Researcher: A glycine within a helix leaves an opening among the side chains at this site on our target, the anti-sigma factor antagonist from Finegoldia.

The target sequence is: MQLNYDIVTKDEIIVRVQGDLDINTCDEFRDDLLEEYNKNPKDIRIEATDLSFIDSTGLGALIKVYNEIKDNNHKIYIDNIKKHVNKVFTITEMDKIFVIKEI

The starting minibinder is: EEEEEEEEEEEELRRLSEQLFELILEVDDPLLIQFIIDGLILIHRARERGKARKAIRLLKEFVRLLQSPPRNSKEREDRAREIKERFEAILAQ

The two are predicted to dock like this:
């Protein structure tokens, strides 16, 4: 249950993720993403093709990031998320907050 | 008449979901965010399992607990876990 990711800032902050976003991985991911955001405030785009799993703790970390950026009118986009991984967003209605595209 | 009761229960669940949704955008505490997400999941499961009537009282108690300023954060955590456990028992029926 690992998460690998890289964060590259261009017109947006682009985050490519692989693995599991859960209690074991979410704090470091959140902190790294916010560190980059604070240096370069921009919209955040998460490339989720290889995101295997997210649970409520992972979702909470993303919400924490969103709450930090929303007052600057920035958004979080999640691209290519698998349907079964997207389930936690749809059942909690968090797809109203995040701009999500399924594969 | 049962359809009217189901519509009232559905509207109440929708209102509780909206309260949690508004709250999650205002809070900074990771543990509170977690409990709010748990509440949203529980509401979804109550709808899916047809358990709205049994669940609504517990959901109201849960939402009220999460909206309260904490005087004792451990006591709020313990109560939230207890309510969640009672909720899971209802859904398992």
């Amino acid at each position: 249950m690992q998460l690998n990711y890289d964060i590259v800032t261009k017109d947006e902050i682009i985050v490519r993720v692989q693995g599991d976003l859960d209690i074991n991985t979410c704090d470091e991911f959140r902190d790294d993403l916010l560190e980059e955001y604070n240096k370069n405030p921009k919209d955040i785009r998460i490339e989720a093709t290889d995101l295997s799993f997210i649970d409520s703790t992972g979702l909470g970390a993303l919400i924490k990031v969103y709450n930090e950026i929303k007052d600057n009118n920035h958004k979080i986009y999640i691209d290519n998320i698998k349907k079964h991984v997207n389930k936690v967003f749809t059942i909690t209605e968090m797809d109203k907050i995040f701009v999500i595209k399924e594969i | 008449e049962e359809e009217e009761e189901e519509e009232e229960e559905e509207e109440e669940l929708r209102r509780l979901s909206e309260q949690l949704f508004e709250l999650i955008l205002e809070v900074d505490d990771p543990l509170l965010i977690q409990f709010i997400i748990d509440g949203l999941i529980l509401i979804h499961r109550a709808r899916e399992r047809g358990k709205a009537r049994k669940a609504i009282r517990l959901l109201k108690e849960f939402v009220r607990l999460l909206q309260s300023p904490p005087r004792n954060s451990k006591e709020r955590e313990d109560r939230a876990r207890e309510i969640k456990e009672r909720f899971e028992a209802i859904l398992a029926q």

Modeller: Every structure and outcome here comes from computation, not measurement. The binder meets the site with its first two helices and the loop between them. Each candidate carries swaps in the binder and is compared with the baseline, the best design so far.

Researcher: Does binding survive F21I+D28T intact?

Modeller: Yes, and it is predicted to improve, so this becomes the baseline. In binder helix 1, Phe21 touches target Glu93, Met94, Lys96 and Ile97, while Ile21 keeps only Glu93. In the loop, Thr28 gives up a salt bridge to target Lys64 but removes a negative charge near target Glu68. That relief may help, though neither swap is isolated.

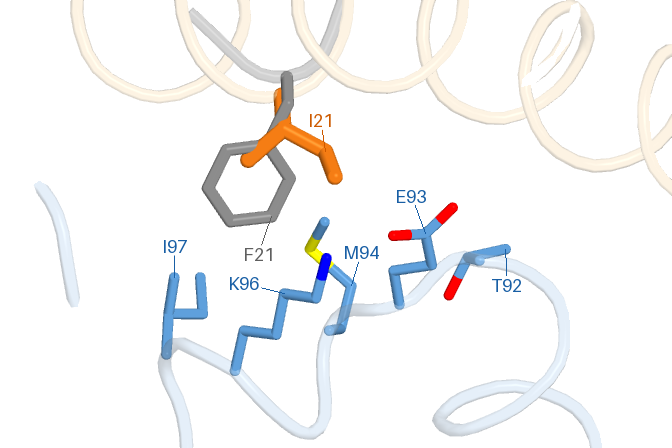
F21I beside target Glu93, Met94 and Ile97, with the old side chain gray, the new one orange and target residues blue. The close-ups each come from a single predicted structure, whose polar contacts are dashed; the description keeps to bonds found in a majority of the models.

Researcher: Compare I37V+H44R with the baseline: which binds more tightly?

Modeller: The baseline does, in the prediction. Both swaps lie in binder helix 2. The shorter Val37 keeps target Ser56 and Leu59 but loses Ile63, while Arg44 still rests on target Ile91. Binder Gln34 also loses its hydrogen bond to target Ser56. Either loss could matter.

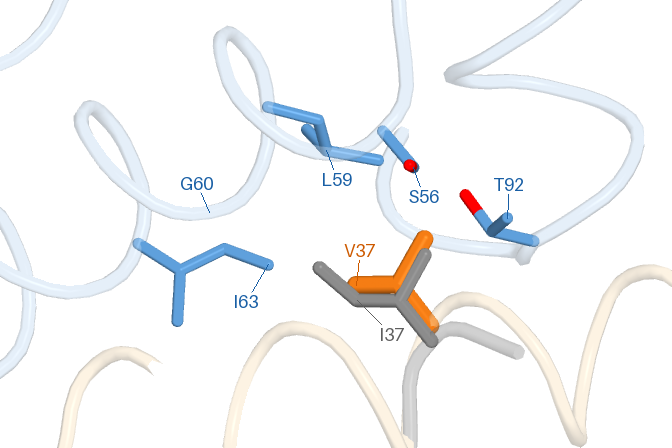
I37V beside target Ser56, Leu59 and Ile63.

Researcher: Is I24A+Q34S+H44R a stronger binder?

Modeller: No, it is predicted to bind about as well, and the baseline stays. Binder Ala24 loses target Ile63. Binder Ser34 settles against target Thr57, and binder Asp38 takes over the hydrogen bond to target Ser56. Gains and losses may cancel.

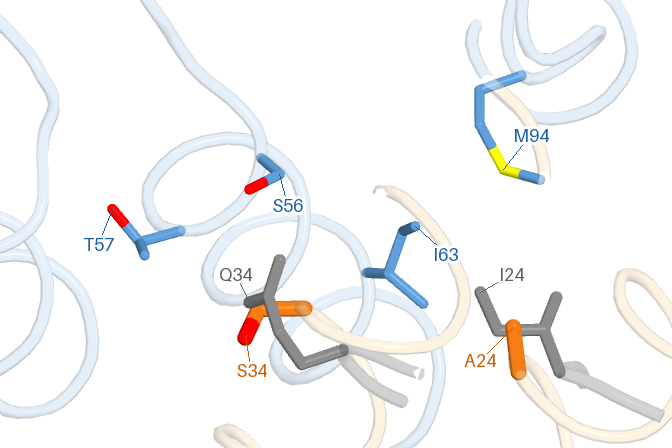
I24A+Q34S beside target Ser56, Thr57 and Ile63.

Researcher: What is your verdict on V27M+Q34S+L42F: a help, a hindrance, or neither?

Modeller: A predicted help, and all three swaps carry forward. Binder Ser34 and Asp38 again pair with target Thr57 and Ser56, and binder Ile41 gains target Ile91. Binder Met27 keeps the backbone hydrogen bond to target Asn67, while position 42 makes no lasting contact before or after. The smaller serine may let helix 2 seat better, but the credit is shared.

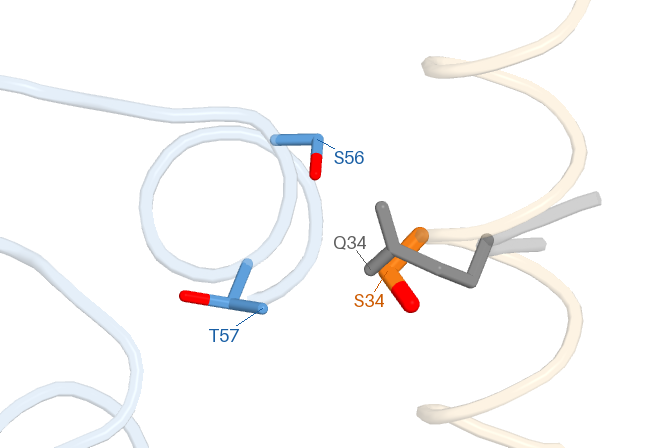
Q34S beside target Ser56 and Thr57.

Researcher: Does binding survive I37L+L40R+H44F?

Modeller: No, predicted binding weakens sharply. Binder Leu37 adds target Ile63, Thr92 and Met94, and binder Arg40 forms a salt bridge with target Glu93. However, binder Ser17 and Ile21 lose that glutamate, and binder Leu25 loses target Ile97. The new contacts may come at the expense of helix 1.

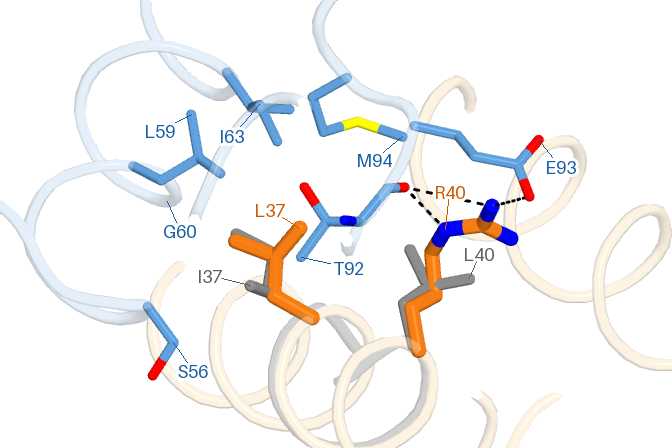
I37L+L40R beside target Ile63, Thr92, Glu93 and Met94.

Researcher: Which binds more tightly, S17R+I33D+I41Y or the baseline?

Modeller: The baseline, by a wide predicted margin. The candidate has no reliable placement, so its contacts are unknown. In the baseline, binder Ile33 covers target Gly60, Ile63 and Lys64, and binder Ile41 meets target Val88, Ile91 and Thr92. Burying a charge over the glycine could be costly, as could crowding in a tyrosine.

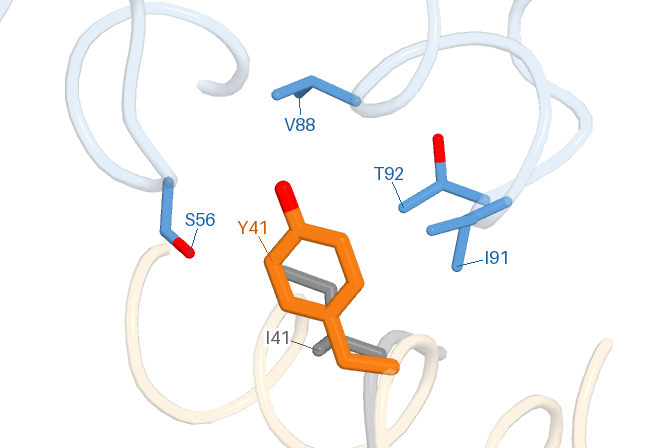
I41Y beside target Val88, Ile91 and Thr92.

Researcher: Is S34A+D38N+I41M a stronger binder?

Modeller: No, it is predicted to be much weaker. Binder Ala34 and Asn38 preserve the contacts with target Thr57 and Ser56. Binder Met41, though, leaves target Val88 and Ile91 for Ser56, and binder Ser17 loses its bond to target Glu93. Uncovering those hydrophobic residues is a plausible cause.

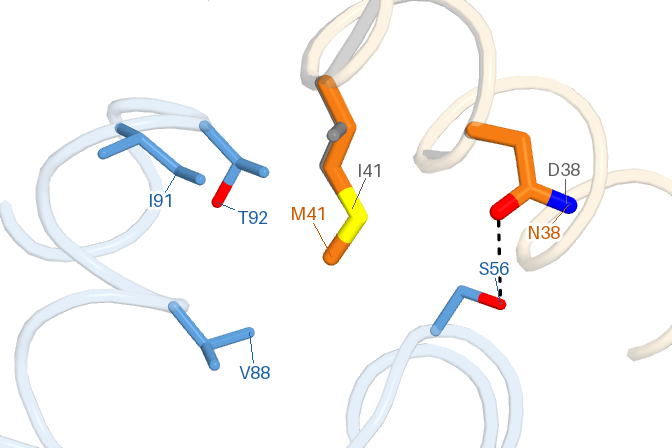
D38N+I41M beside target Ser56, Val88 and Ile91.

Researcher: Is T28P+I41L+H44K a help, a hindrance, or neither?

Modeller: Neither, really, by prediction, so the baseline stands. Binder Pro28 keeps the backbone hydrogen bond to target Lys64, Leu41 covers the same patch as isoleucine, and Lys44 still leans on target Ile91. Leucine seems an adequate hydrophobic substitute here.

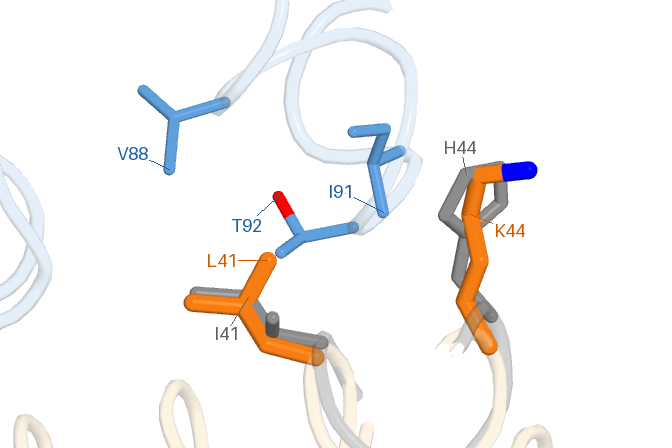
I41L+H44K beside target Val88, Ile91 and Thr92.

Researcher: Does binding come through S34D+I37F intact?

Modeller: No, modelled binding falls steeply. Binder Phe37 adds target Thr92 and Met94, but Asp34 only grazes target Ser56 and Thr57. Binder Ile33 loses target Ile63, and binder Asp38 loses its bond to Ser56. The ring may wedge the surfaces apart, or the added charge may disturb the polar contacts.

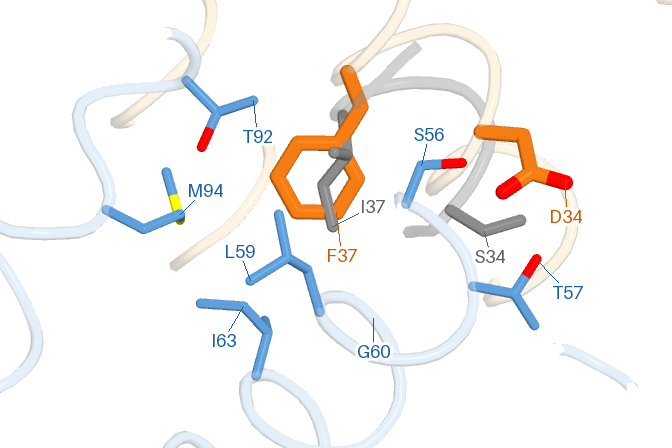
S34D+I37F beside target Ser56, Thr57, Leu59 and Met94.

Researcher: Compare I21L+I24M+I37F with the baseline: which holds the target more tightly?

Modeller: The baseline is predicted to, by far. Binder Leu21 keeps target Glu93, Met24 adds target Met94, and Phe37 adds target Gly60, Ile63, Thr92 and Met94. These contacts don't explain the drop, although both candidates with Phe37 fare badly, suggesting limited room.

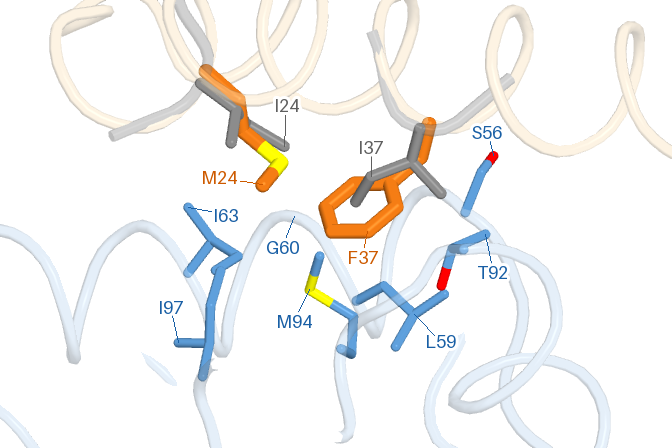
I24M+I37F beside target Leu59, Gly60, Ile63 and Met94.

Researcher: Is T28S+L40N a stronger binder?

Modeller: No, computed binding is far weaker. Binder Ser28 keeps the backbone bond to target Lys64. Binder Asn40 still touches target Thr92 and adds a hydrogen bond to its backbone, while binder Ile41 loses target Ile91. The new bond may not repay the cost of taking an amide out of water.

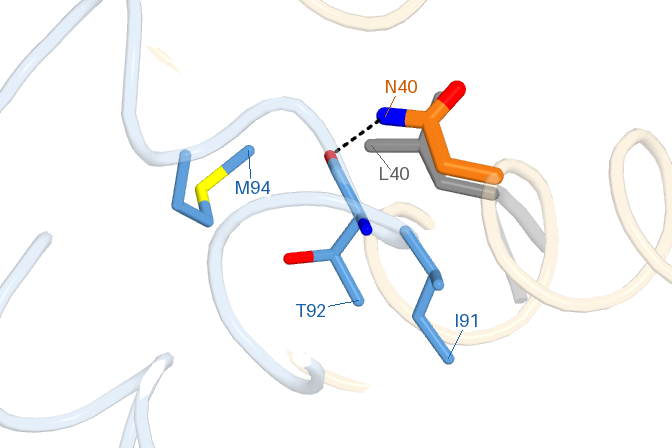
L40N beside target Ile91, Thr92 and Met94.

Researcher: What is your verdict on L40Y+I41H+H44V?

Modeller: A large predicted hindrance. No trustworthy bound arrangement emerges. All three replaced residues lie against the target patch of Val88, Ile91 and Thr92, which bulkier, more polar rings at binder positions 40 and 41 may fit poorly.

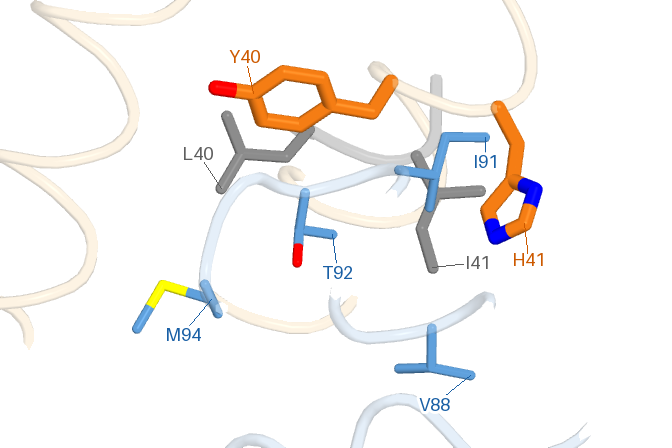
L40Y+I41H beside target Val88, Ile91 and Thr92.

Researcher: Does binding survive I24A+P30V+I37V intact?

Modeller: Yes, and it improves in the prediction, making this the baseline. Binder Pro30 only brushes target Arg30, whereas Val30 lies against target Arg30 and Lys64. Binder Ala24 loses target Ile63 but keeps its backbone bond to Asn67. Binder Val37 retains target Ser56 and Leu59, and binder Ile21 gains target Met94. I24A and I37V each appear in earlier candidates that bring no gain, which points toward Val30, but the background differs and nothing isolates it.

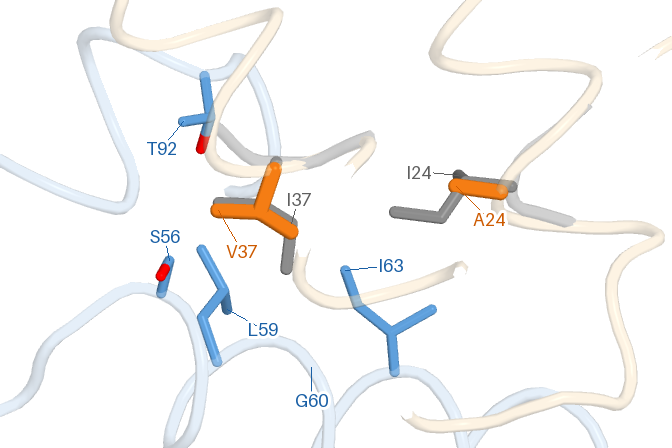
I24A+I37V beside target Ser56, Leu59 and Ile63.

Researcher: Between I33F+V37K and the baseline, which binds more tightly?

Modeller: The baseline, by a large computed margin. The candidate cannot be placed with confidence. Binder Ile33 and Val37 fit closely around target Leu59 and Gly60, where a ring might clash and a lysine might bury its charge.

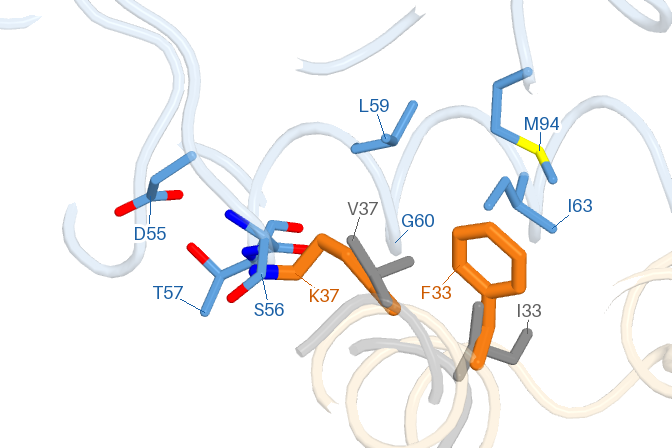
I33F+V37K laid onto the baseline's pose, beside target Leu59, Gly60 and Ile63.

Researcher: Is I33E+I41F+H44V a stronger binder?

Modeller: No, it is expected to be far weaker, and its position on the target is again uncertain. Binder Glu33 would put a charge where isoleucine covers target Gly60, and binder Phe41 would add bulk against target Val88 and Ile91. Either could be responsible.

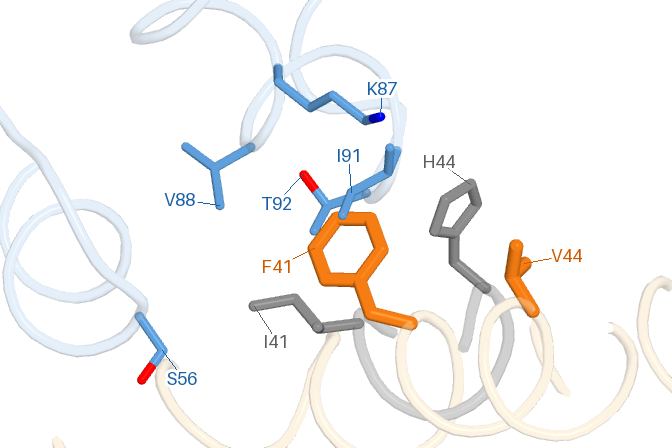
I41F+H44V laid onto the baseline's pose, beside target Val88, Ile91 and Thr92.

Researcher: Does L25V+V30K+H44T help, hinder, or neither?

Modeller: It greatly hinders predicted binding. Binder Leu25 reaches target Tyr66 and Ile97, while the shorter Val25 meets target Ile63 and Asn67 instead. Binder Ala24 and Met27 lose their backbone bonds to that asparagine. Binder Lys30 gains a salt bridge to target Asp27 but sits near the positive target Arg30, and binder Thr44 adds a bond to the backbone of target Ile91. Altered packing and repulsion may outweigh those gains.

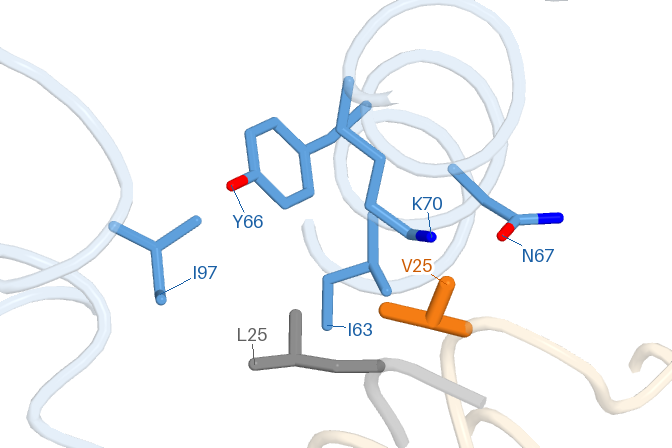
L25V beside target Ile63, Tyr66, Asn67 and Ile97.

Researcher: Does binding survive M27I+H44K+S68N?

Modeller: Yes, it is predicted to stay intact, though no better, so the baseline is kept. Binder Ile27 loses the backbone bond to target Asn67, Lys44 keeps target Ile91, and loop position 68 has no persistent contact either way. That bond alone appears dispensable.

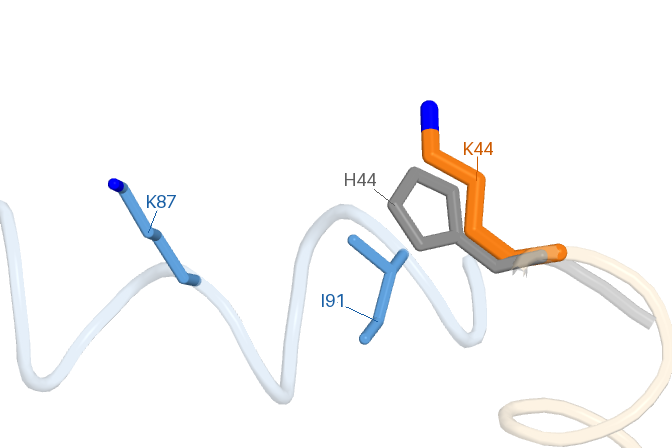
H44K beside target Lys87 and Ile91.

Researcher: Which design is best overall?

Modeller: The one carrying F21I+I24A+V27M+D28T+P30V+Q34S+I37V+L42F. It is predicted to bind far better than the start, with a confidently modelled interface.

Its sequence is: EEEEEEEEEEEELRRLSEQLIELALEMTDVLLISFIVDGLIFIHRARERGKARKAIRLLKEFVRLLQSPPRNSKEREDRAREIKERFEAILAQ

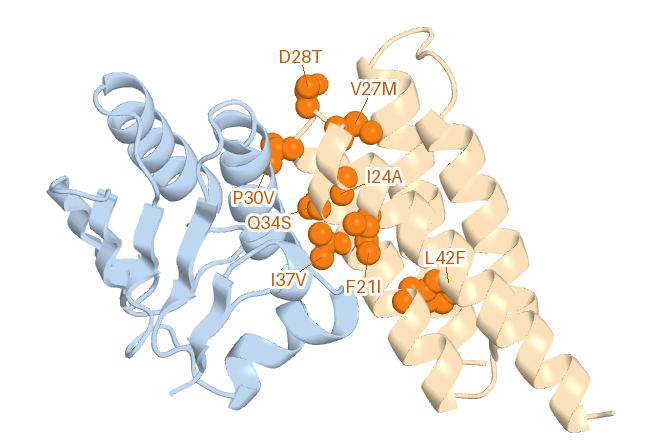
The whole final complex, with the target pale blue, the binder pale orange and side chains that differ from the start as orange spheres.

Researcher: What does this target want from a binder?

Modeller: The predictions favor a compact aliphatic face on binder helix 2. That means isoleucine at 33 over target Gly60, valine or isoleucine at 37 against target Ser56 and Leu59, leucine at 40 on target Thr92, and isoleucine or leucine at 41 on target Val88 and Ile91.

Around that core, they favor binder Leu25 reaching target Tyr66 and Ile97, binder Val30 against target Arg30 and Lys64, and binder Ser34 and Asp38 beside target Thr57 and Ser56. Backbone hydrogen bonds in and near the binder's loop engage target Lys64, Asn67 and Lys70. Binder position 28 suits an uncharged residue, and 44 accepts histidine or lysine.

Because the swaps come in groups, each preference is an inference. The predictions argue against charges at 33 or 37, aromatic rings in the core, polar replacements at 40 and a shorter side chain at 25, even where the swap adds contacts.